# Side-chain substitutions in a minibinder against an HNH endonuclease

The target was an HNH endonuclease sequence: MPDVKHCNMCQLDLPFEDFNKWVNGKFGLKPYCRNCTRKRGELEHWGATYEELVEEFGNTCNICGNGEKVVGSKGKTHRLCIDHDHAHCLRGCSECIRGLLCRSCNYQLGVLENRPNWMEKALEYLGASDFGLGES

The starting design was a 63-residue helical minibinder: SIKEALKLLKSERDRVIIYYLLSKPSPEEDQEEAIEIFRSAVENGKSFAEILRALIEFVKSKQ

Predicted starting complex, target first:
Amino acid sequence: MPDVKHCNMCQLDLPFEDFNKWVNGKFGLKPYCRNCTRKRGELEHWGATYEELVEEFGNTCNICGNGEKVVGSKGKTHRLCIDHDHAHCLRGCSECIRGLLCRSCNYQLGVLENRPNWMEKALEYLGASDFGLGES
Amino acid sequence: SIKEALKLLKSERDRVIIYYLLSKPSPEEDQEEAIEIFRSAVENGKSFAEILRALIEFVKSKQ
Repeated sequence: MPDVKHCNMCQLDLPFEDFNKWVNGKFGLKPYCRNCTRKRGELEHWGATYEELVEEFGNTCNICGNGEKVVGSKGKTHRLCIDHDHAHCLRGCSECIRGLLCRSCNYQLGVLENRPNWMEKALEYLGASDFGLGES
Repeated sequence: SIKEALKLLKSERDRVIIYYLLSKPSPEEDQEEAIEIFRSAVENGKSFAEILRALIEFVKSKQ
């Protein structure tokens, strides 16, 4: 029988590996499993769990449409990044969530946000030739 | 929504750029107006450069 600990939030008996270490806890482990610890943090930070955000924004990247499905019962779920309006607040909150993005789109967006005049300057450099929706 | 508007674009690069611009307006009314500017420009056959200029000008007007 694998060693298990009861998680006081989800009420499941889970393997020790599902809990973060904490010297003062029963078995040297936190009272809530990693999943519940994550959900509490998400609720405190965003006012919603990741799962709730997926229901609202969809489980595919809001920019490129890519997403990954869990294959098999033991596969890890790929999680999208929670995107927020940095002009609203630096760390994000329940009022400034813009959507869910894959890591690639989230990174590319960050590059643009760190260089706010870049697009104007690039258009100037290129002479404003056809960048095109006309490409099939 | 922004997600649905971006379906008008084929390129991931173009979608990232337009997402950035459509996401900048703070009031929902301004964001909706930016989305409509984008949709209208696409419907009228504007080039991507023309779309960028229109959106950049709109965003700057709201700062």

Binder helix 2 lay across target Ile63, Cys105 and Leu109, with polar contacts to target Asp83 and Gln108. Helix 4 met the target's helical surface around Met119 and Leu123, while helix 1 reached the loop around Ile63. Every structure and binding effect described here was computed, not measured. Each round altered the parent sequence, meaning the best binder so far, and was judged against it. Residues belong to the binder unless assigned to the target.

## 1. L6M/F48M

Leu6 in helix 1 packed against target Ile63, whereas Phe48 in helix 4 made no steady contact. L6M/F48M compromised predicted affinity and was discarded. No reliable complex emerged, and neither methionine could be blamed individually.

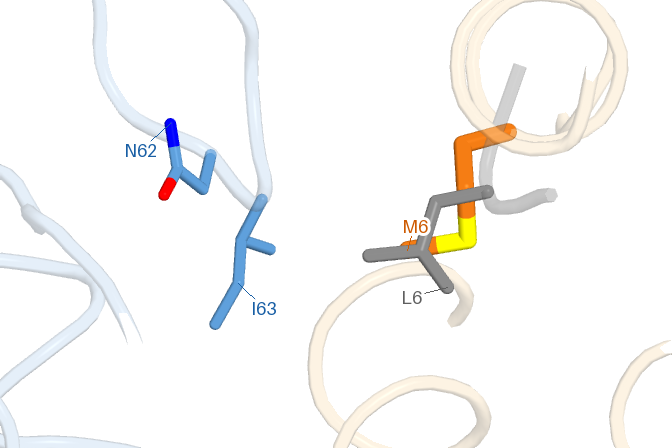
L6M beside target Asn62 and Ile63, with the old side chain gray, the new one orange and target residues blue. Dashes in these pictures mark polar contacts in a single prediction; the text follows the consensus of the predictions, so the two can differ.

## 2. Y19E/K46L/R53V

Tyr19 in helix 2 packed against target Ile63, Leu101 and Leu109 and hydrogen-bonded to target Asp83. Loop residue Lys46 and helix 4 residue Arg53 only grazed the target. The predicted outcome was a loss, with no dependable binding mode. Glutamate probably suited neither the hydrophobic patch nor the neighbouring aspartate, although the other substitutions may have contributed.

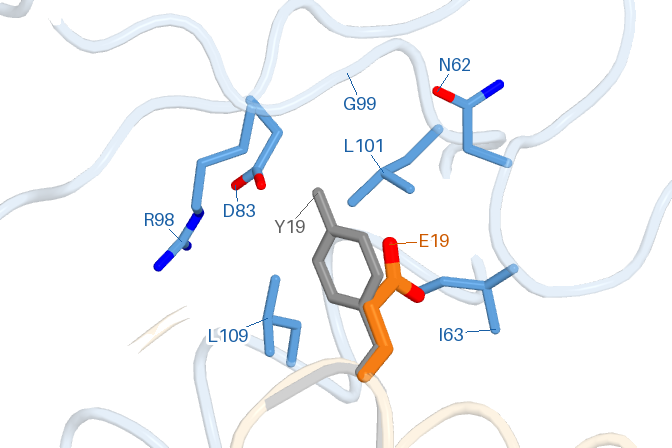
Y19E, overlaid on the parent pose, near target Ile63, Asp83 and Leu109.

## 3. Y19W

Tyr19, with its ring packing and its bond to target Asp83, was next replaced alone. The Y19W variant was expected to bind more weakly than the parent sequence. Its placement was uncertain, suggesting that the site needed tyrosine's size and hydroxyl rather than simply an aromatic ring.

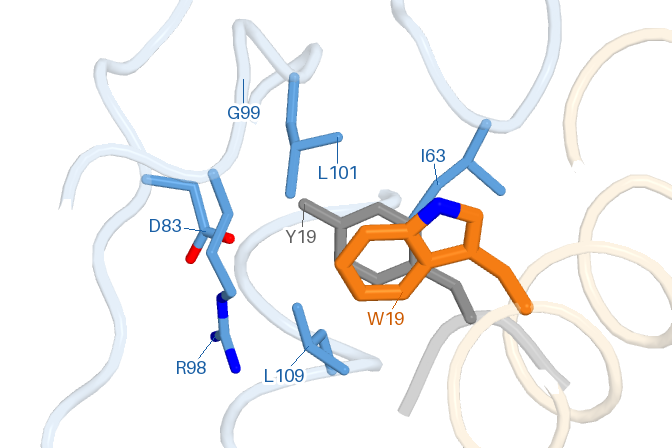
Y19W among target Ile63, Asp83, Leu101 and Leu109.

## 4. K24R/K60L

Lys24 in helix 2 had no steady partner, and Lys60 in helix 4 formed a salt bridge with target Glu120. Introducing K24R/K60L brought a large improvement in predicted binding, and the variant became the parent sequence.

Arg24 formed a salt bridge with target Glu113, despite lying near the like-charged target Arg98, and Leu60 packed against target Met119 and Glu120. The pose shifted: Tyr20, Glu57 and Val59 gained target Trp118, Leu123 and Met119, respectively, while Ile17, Leu52 and Ile56 gave up some packing. Both the new ion pair and the hydrophobic cover may have helped.

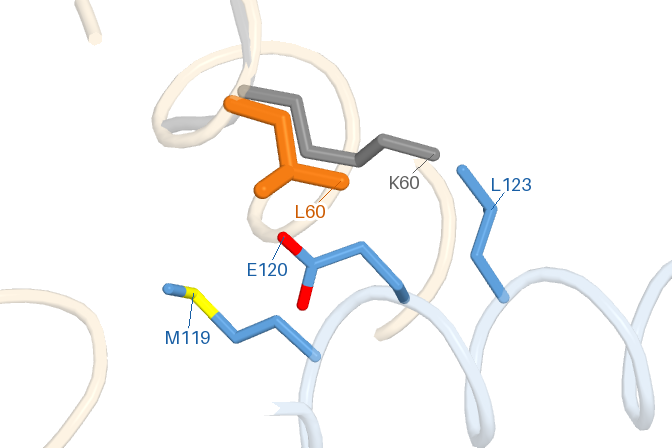
K60L near target Met119 and Glu120, with the old binder overlaid on the new pose.

## 5. E57A/L60F

In helix 4, Glu57 rested on target Leu123, and Leu60 on target Met119 and Glu120. E57A/L60F severely compromised predicted affinity. No credible pose remained, perhaps because alanine removed packing or phenylalanine crowded the target helix.

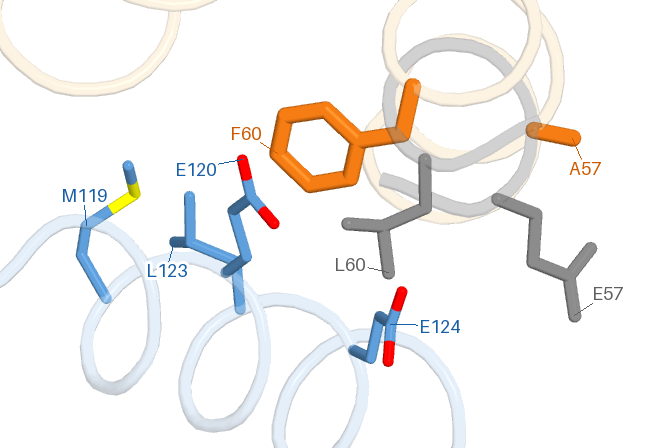
E57A/L60F beside target Met119, Glu120 and Leu123.

## 6. L60Y

Leu60, lying against target Met119 and Glu120, was then replaced alone. The computed outcome was a heavy loss, again without a reliable complex. Together with the preceding round, this suggested that a rigid aromatic ring fitted poorly here.

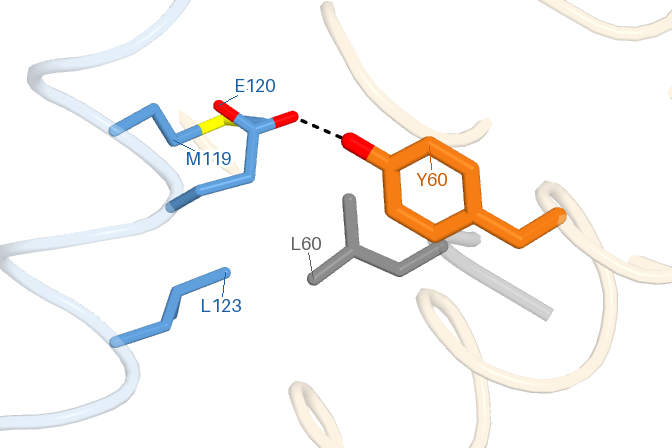
L60Y beside target Met119, Glu120 and Leu123.

## 7. S23T/N44S/R53K

Ser23 in helix 2 brushed target Arg98, Asn44 in helix 3 had no steady contact, and Arg53 now packed against target Leu126. The variant was expected to bind more tightly and became the parent sequence.

Thr23 packed against target Arg98, while Ser44 remained unengaged. Lys53 lay on target Leu123 and formed a salt bridge with target Asp130. Threonine's extra methyl group and lysine's ion pair were plausible contributors, but neither was tested alone.

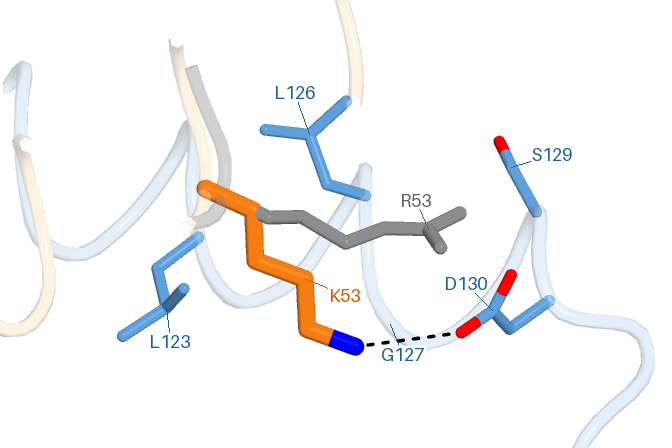
R53K near target Leu123, Leu126 and Asp130.

## 8. R15H/R24H/L60I

Arg15 in helix 2 hydrogen-bonded to the backbone of target Ile63 and Cys64. Arg24 engaged target Glu113 and Met119, and Leu60 covered target Met119 and Glu120. Introducing R15H/R24H/L60I produced a steep decline in predicted binding.

His15 lost the bond to target Cys64 and His24 lost the salt bridge, while Ile60 kept leucine's partners. Lys3 and Glu12 also shed contacts, though Ile17 and Leu21 gained some. Histidine, shorter and mostly neutral, was probably a poor replacement for arginine.

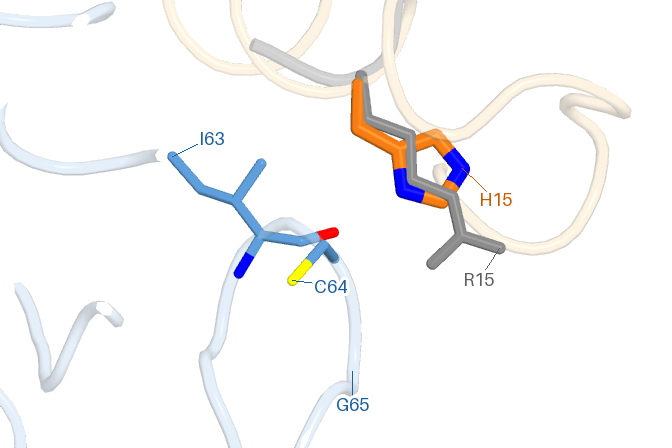
R15H beside target Ile63, Cys64 and Gly65.

## 9. Y20K

Tyr20 in helix 2 packed against target Leu109, Leu112, Glu113, Trp118 and Met119. Y20K sharply reduced predicted affinity and left no trustworthy pose. A slender, charged chain presumably could not cover this largely hydrophobic surface as the ring had.

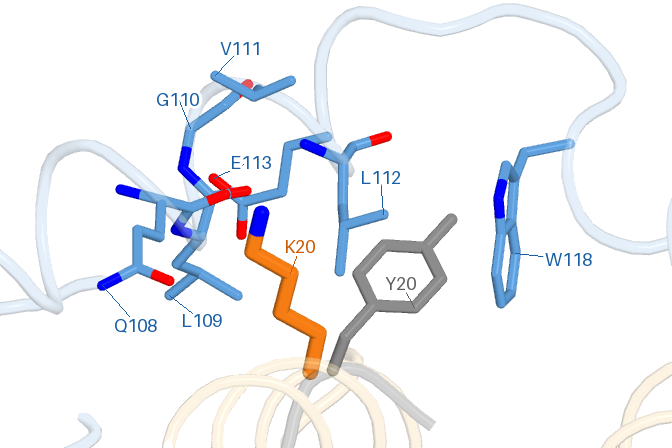
Y20K, overlaid on the parent pose, near target Leu109, Leu112, Glu113 and Trp118.

## 10. E12I

Glu12 in helix 2 packed against target Cys64 and Cys105 and hydrogen-bonded to target Ser104 and Gln108. The predicted result of E12I was a large loss, with the binder no longer reliably placed. Isoleucine could not accept hydrogen bonds, which probably mattered at this polar spot.

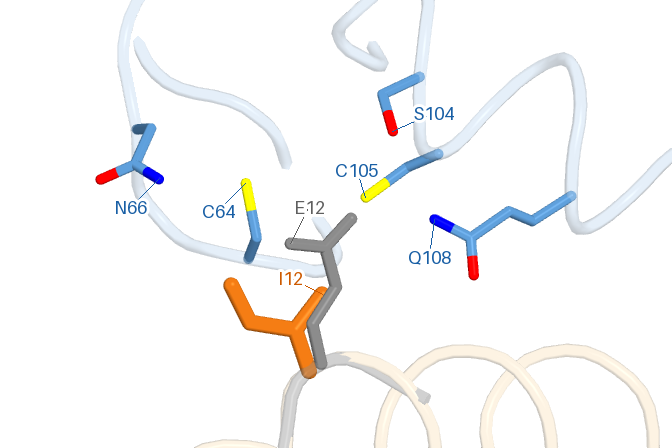
E12I, overlaid on the parent pose, near target Ser104, Cys105 and Gln108.

## 11. L6F/I17V/I56W

Leu6 contacted target Ile63, Ile17 in helix 2 contacted target Trp118, and Ile56 in helix 4 contacted target Met119 and Leu123. The variant was expected to bind far more weakly. No convincing complex formed; the larger rings may have overfilled their sites, although valine could also have contributed.

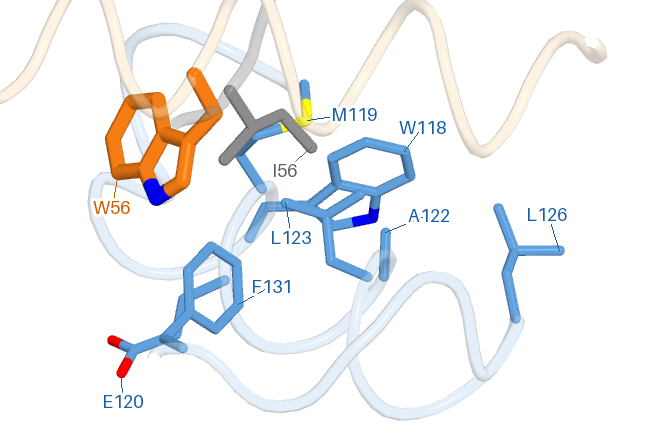
I56W near target Met119, Leu123 and Leu126.

## 12. Y20W/T23I/K53R

Tyr20 covered the patch around target Leu109, Thr23 lay on target Arg98, and Lys53 paired with target Asp130. Y20W/T23I/K53R brought a marked decline in modelled binding.

Trp20 kept most of its packing but lost target Glu113, Ile23 stayed on target Arg98, and Arg53 made no salt bridge. The Tyr19 hydrogen bond and the Arg24 salt bridge also disappeared. Hydrophobic packing apparently could not compensate for these polar losses.

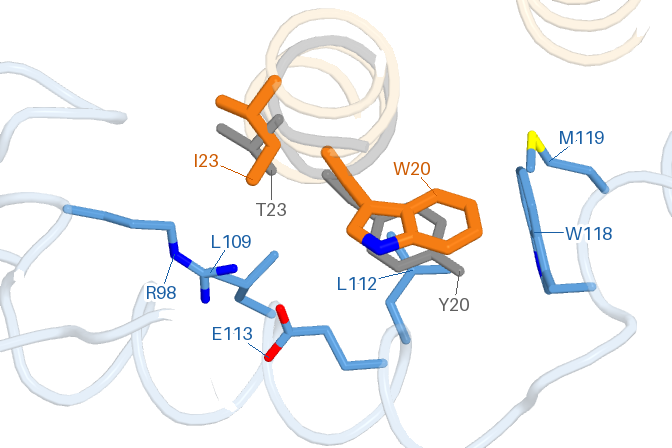
Y20W/T23I near target Arg98, Leu109, Glu113 and Trp118.

## 13. K3I/A49F

Lys3 in helix 1 hydrogen-bonded to target Thr60 and the target Phe57 backbone, and packed against target Asn62. Ala49 in helix 4 skimmed target Leu126. K3I/A49F left predicted affinity about unchanged and was not retained. Ile3 kept only the packing, while Phe49 settled against target Leu126. Either the changes offset each other or neither mattered much.

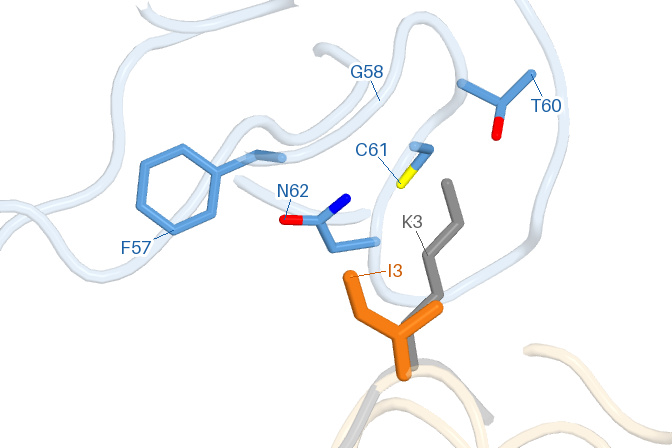
K3I near target Phe57, Thr60 and Asn62.

## 14. R24E/V59I

Arg24 paired with target Glu113, and both it and Val59 in helix 4 touched target Met119. The computed outcome was a severe loss, without a dependable pose. Charge reversal probably set Glu24 against target Glu113, though the extra bulk of Ile59 could not be excluded.

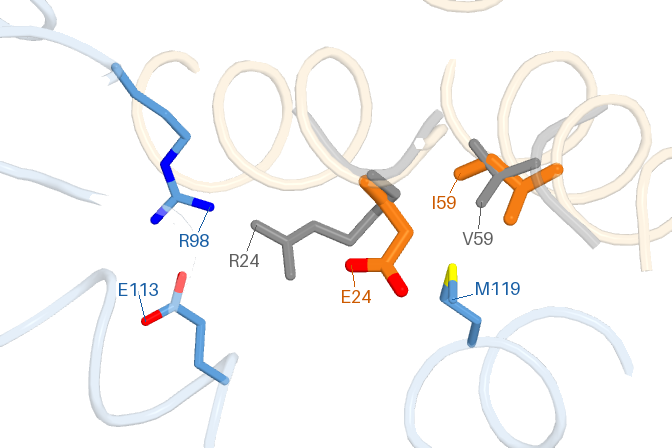
R24E/V59I, overlaid on the parent pose, near target Arg98, Glu113 and Met119.

## 15. L21I

Leu21 in helix 2 packed against target Met119. The L21I variant was expected to bind more tightly and became the parent sequence. Ile21 only grazed target Trp118 and Met119, so the contacts did not explain the gain.

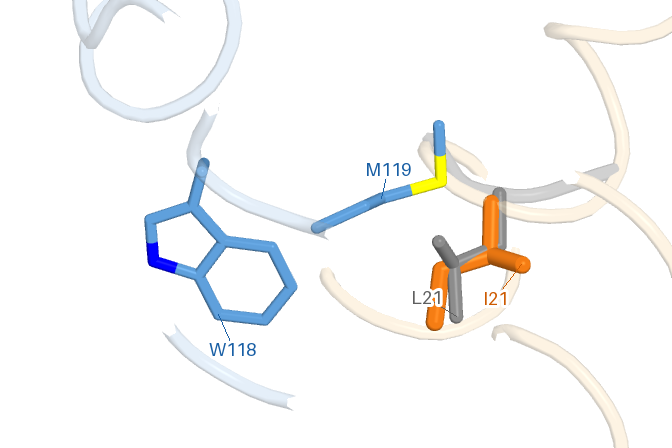
L21I beside target Trp118 and Met119.

## 16. E12Q/I56S

Glu12 lay on target Cys64 and Cys105 and bonded to target Gln108, while Ile56 covered target Met119 and Leu123. Introducing E12Q/I56S caused a large drop in predicted binding and left the pose uncertain. Glutamine could still form hydrogen bonds, so the missing charge or serine's poor hydrophobic cover may have been responsible.

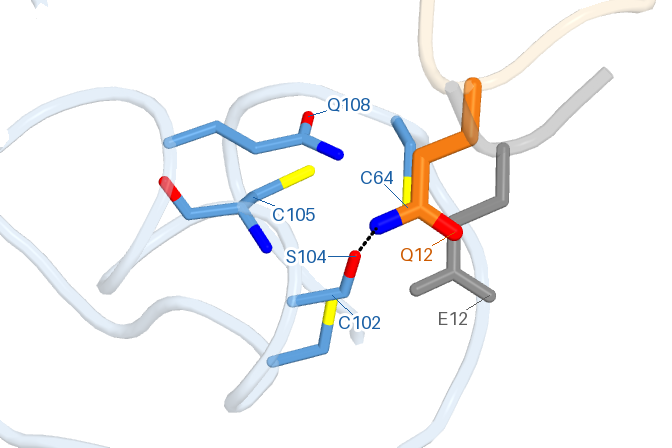
E12Q near target Cys64, Cys105 and Gln108.

## 17. I17Y/K53H

Ile17 lightly touched target Leu112 and Trp118, while Lys53 engaged target Leu123 and Asp130. I17Y/K53H badly compromised predicted affinity, yielding no reliable complex. Tyrosine may have crowded the interface, and histidine was unlikely to sustain the salt bridge.

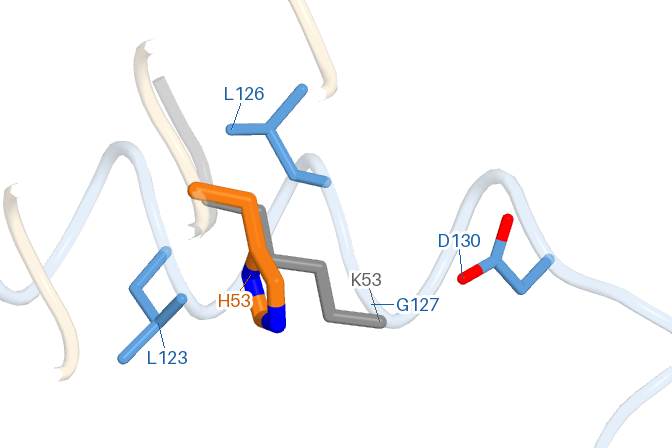
K53H, overlaid on the parent pose, near target Leu123 and Asp130.

## 18. I21V

Ile21 made only glancing contact with target Trp118 and Met119. The predicted outcome of I21V was a wash, and isoleucine was kept. Valine touched the same residues just as lightly, suggesting that either β-branched side chain sufficed.

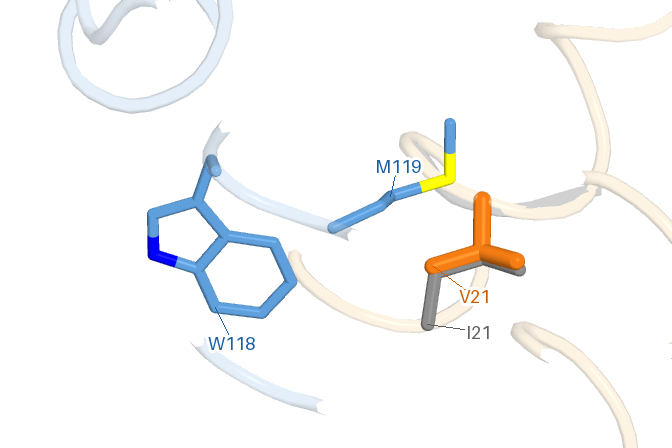
I21V beside target Trp118 and Met119.

## What the target favored

The best design came from round 15, carried L21I/S23T/K24R/N44S/R53K/K60L, and was predicted to bind far better than the starting design: SIKEALKLLKSERDRVIIYYILTRPSPEEDQEEAIEIFRSAVESGKSFAEILKALIEFVLSKQ

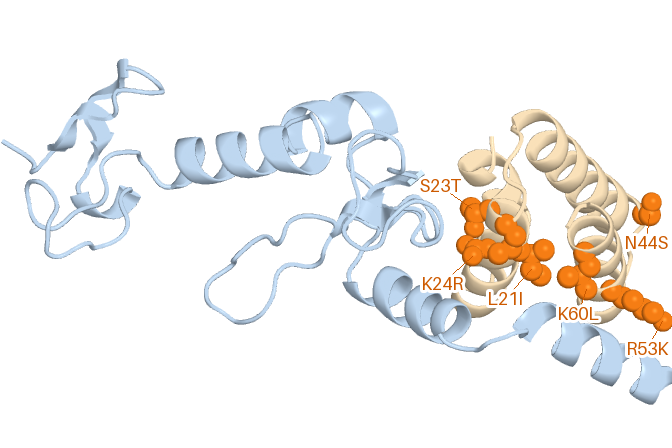
The final complex, with the target pale blue, the binder pale orange and the substituted side chains as orange spheres.

Along helix 2, the predictions favored Glu12 at target Gln108, Arg15 at the target loop backbone, Tyr19 between target Ile63 and Asp83, and Tyr20 across target Leu109, Leu112 and Trp118. Val16 also packed there but was never varied. Isoleucine or valine suited position 21, and threonine at 23 lay against target Arg98.

Along helix 4, they favored aliphatic cover of target Met119 and Leu123, supplied by Ile56, Val59 and Leu60. Arg24 and Lys53 added positive charges opposite target Glu113 and Asp130, although these preferences rested on combined substitutions.

The clearest things to avoid were tryptophan at 19, lysine at 20, isoleucine at 12 and an aromatic ring at 60. Less directly, the predictions argued against an acid at 19 or 24, histidine at the basic positions, and a much larger or smaller side chain at 56.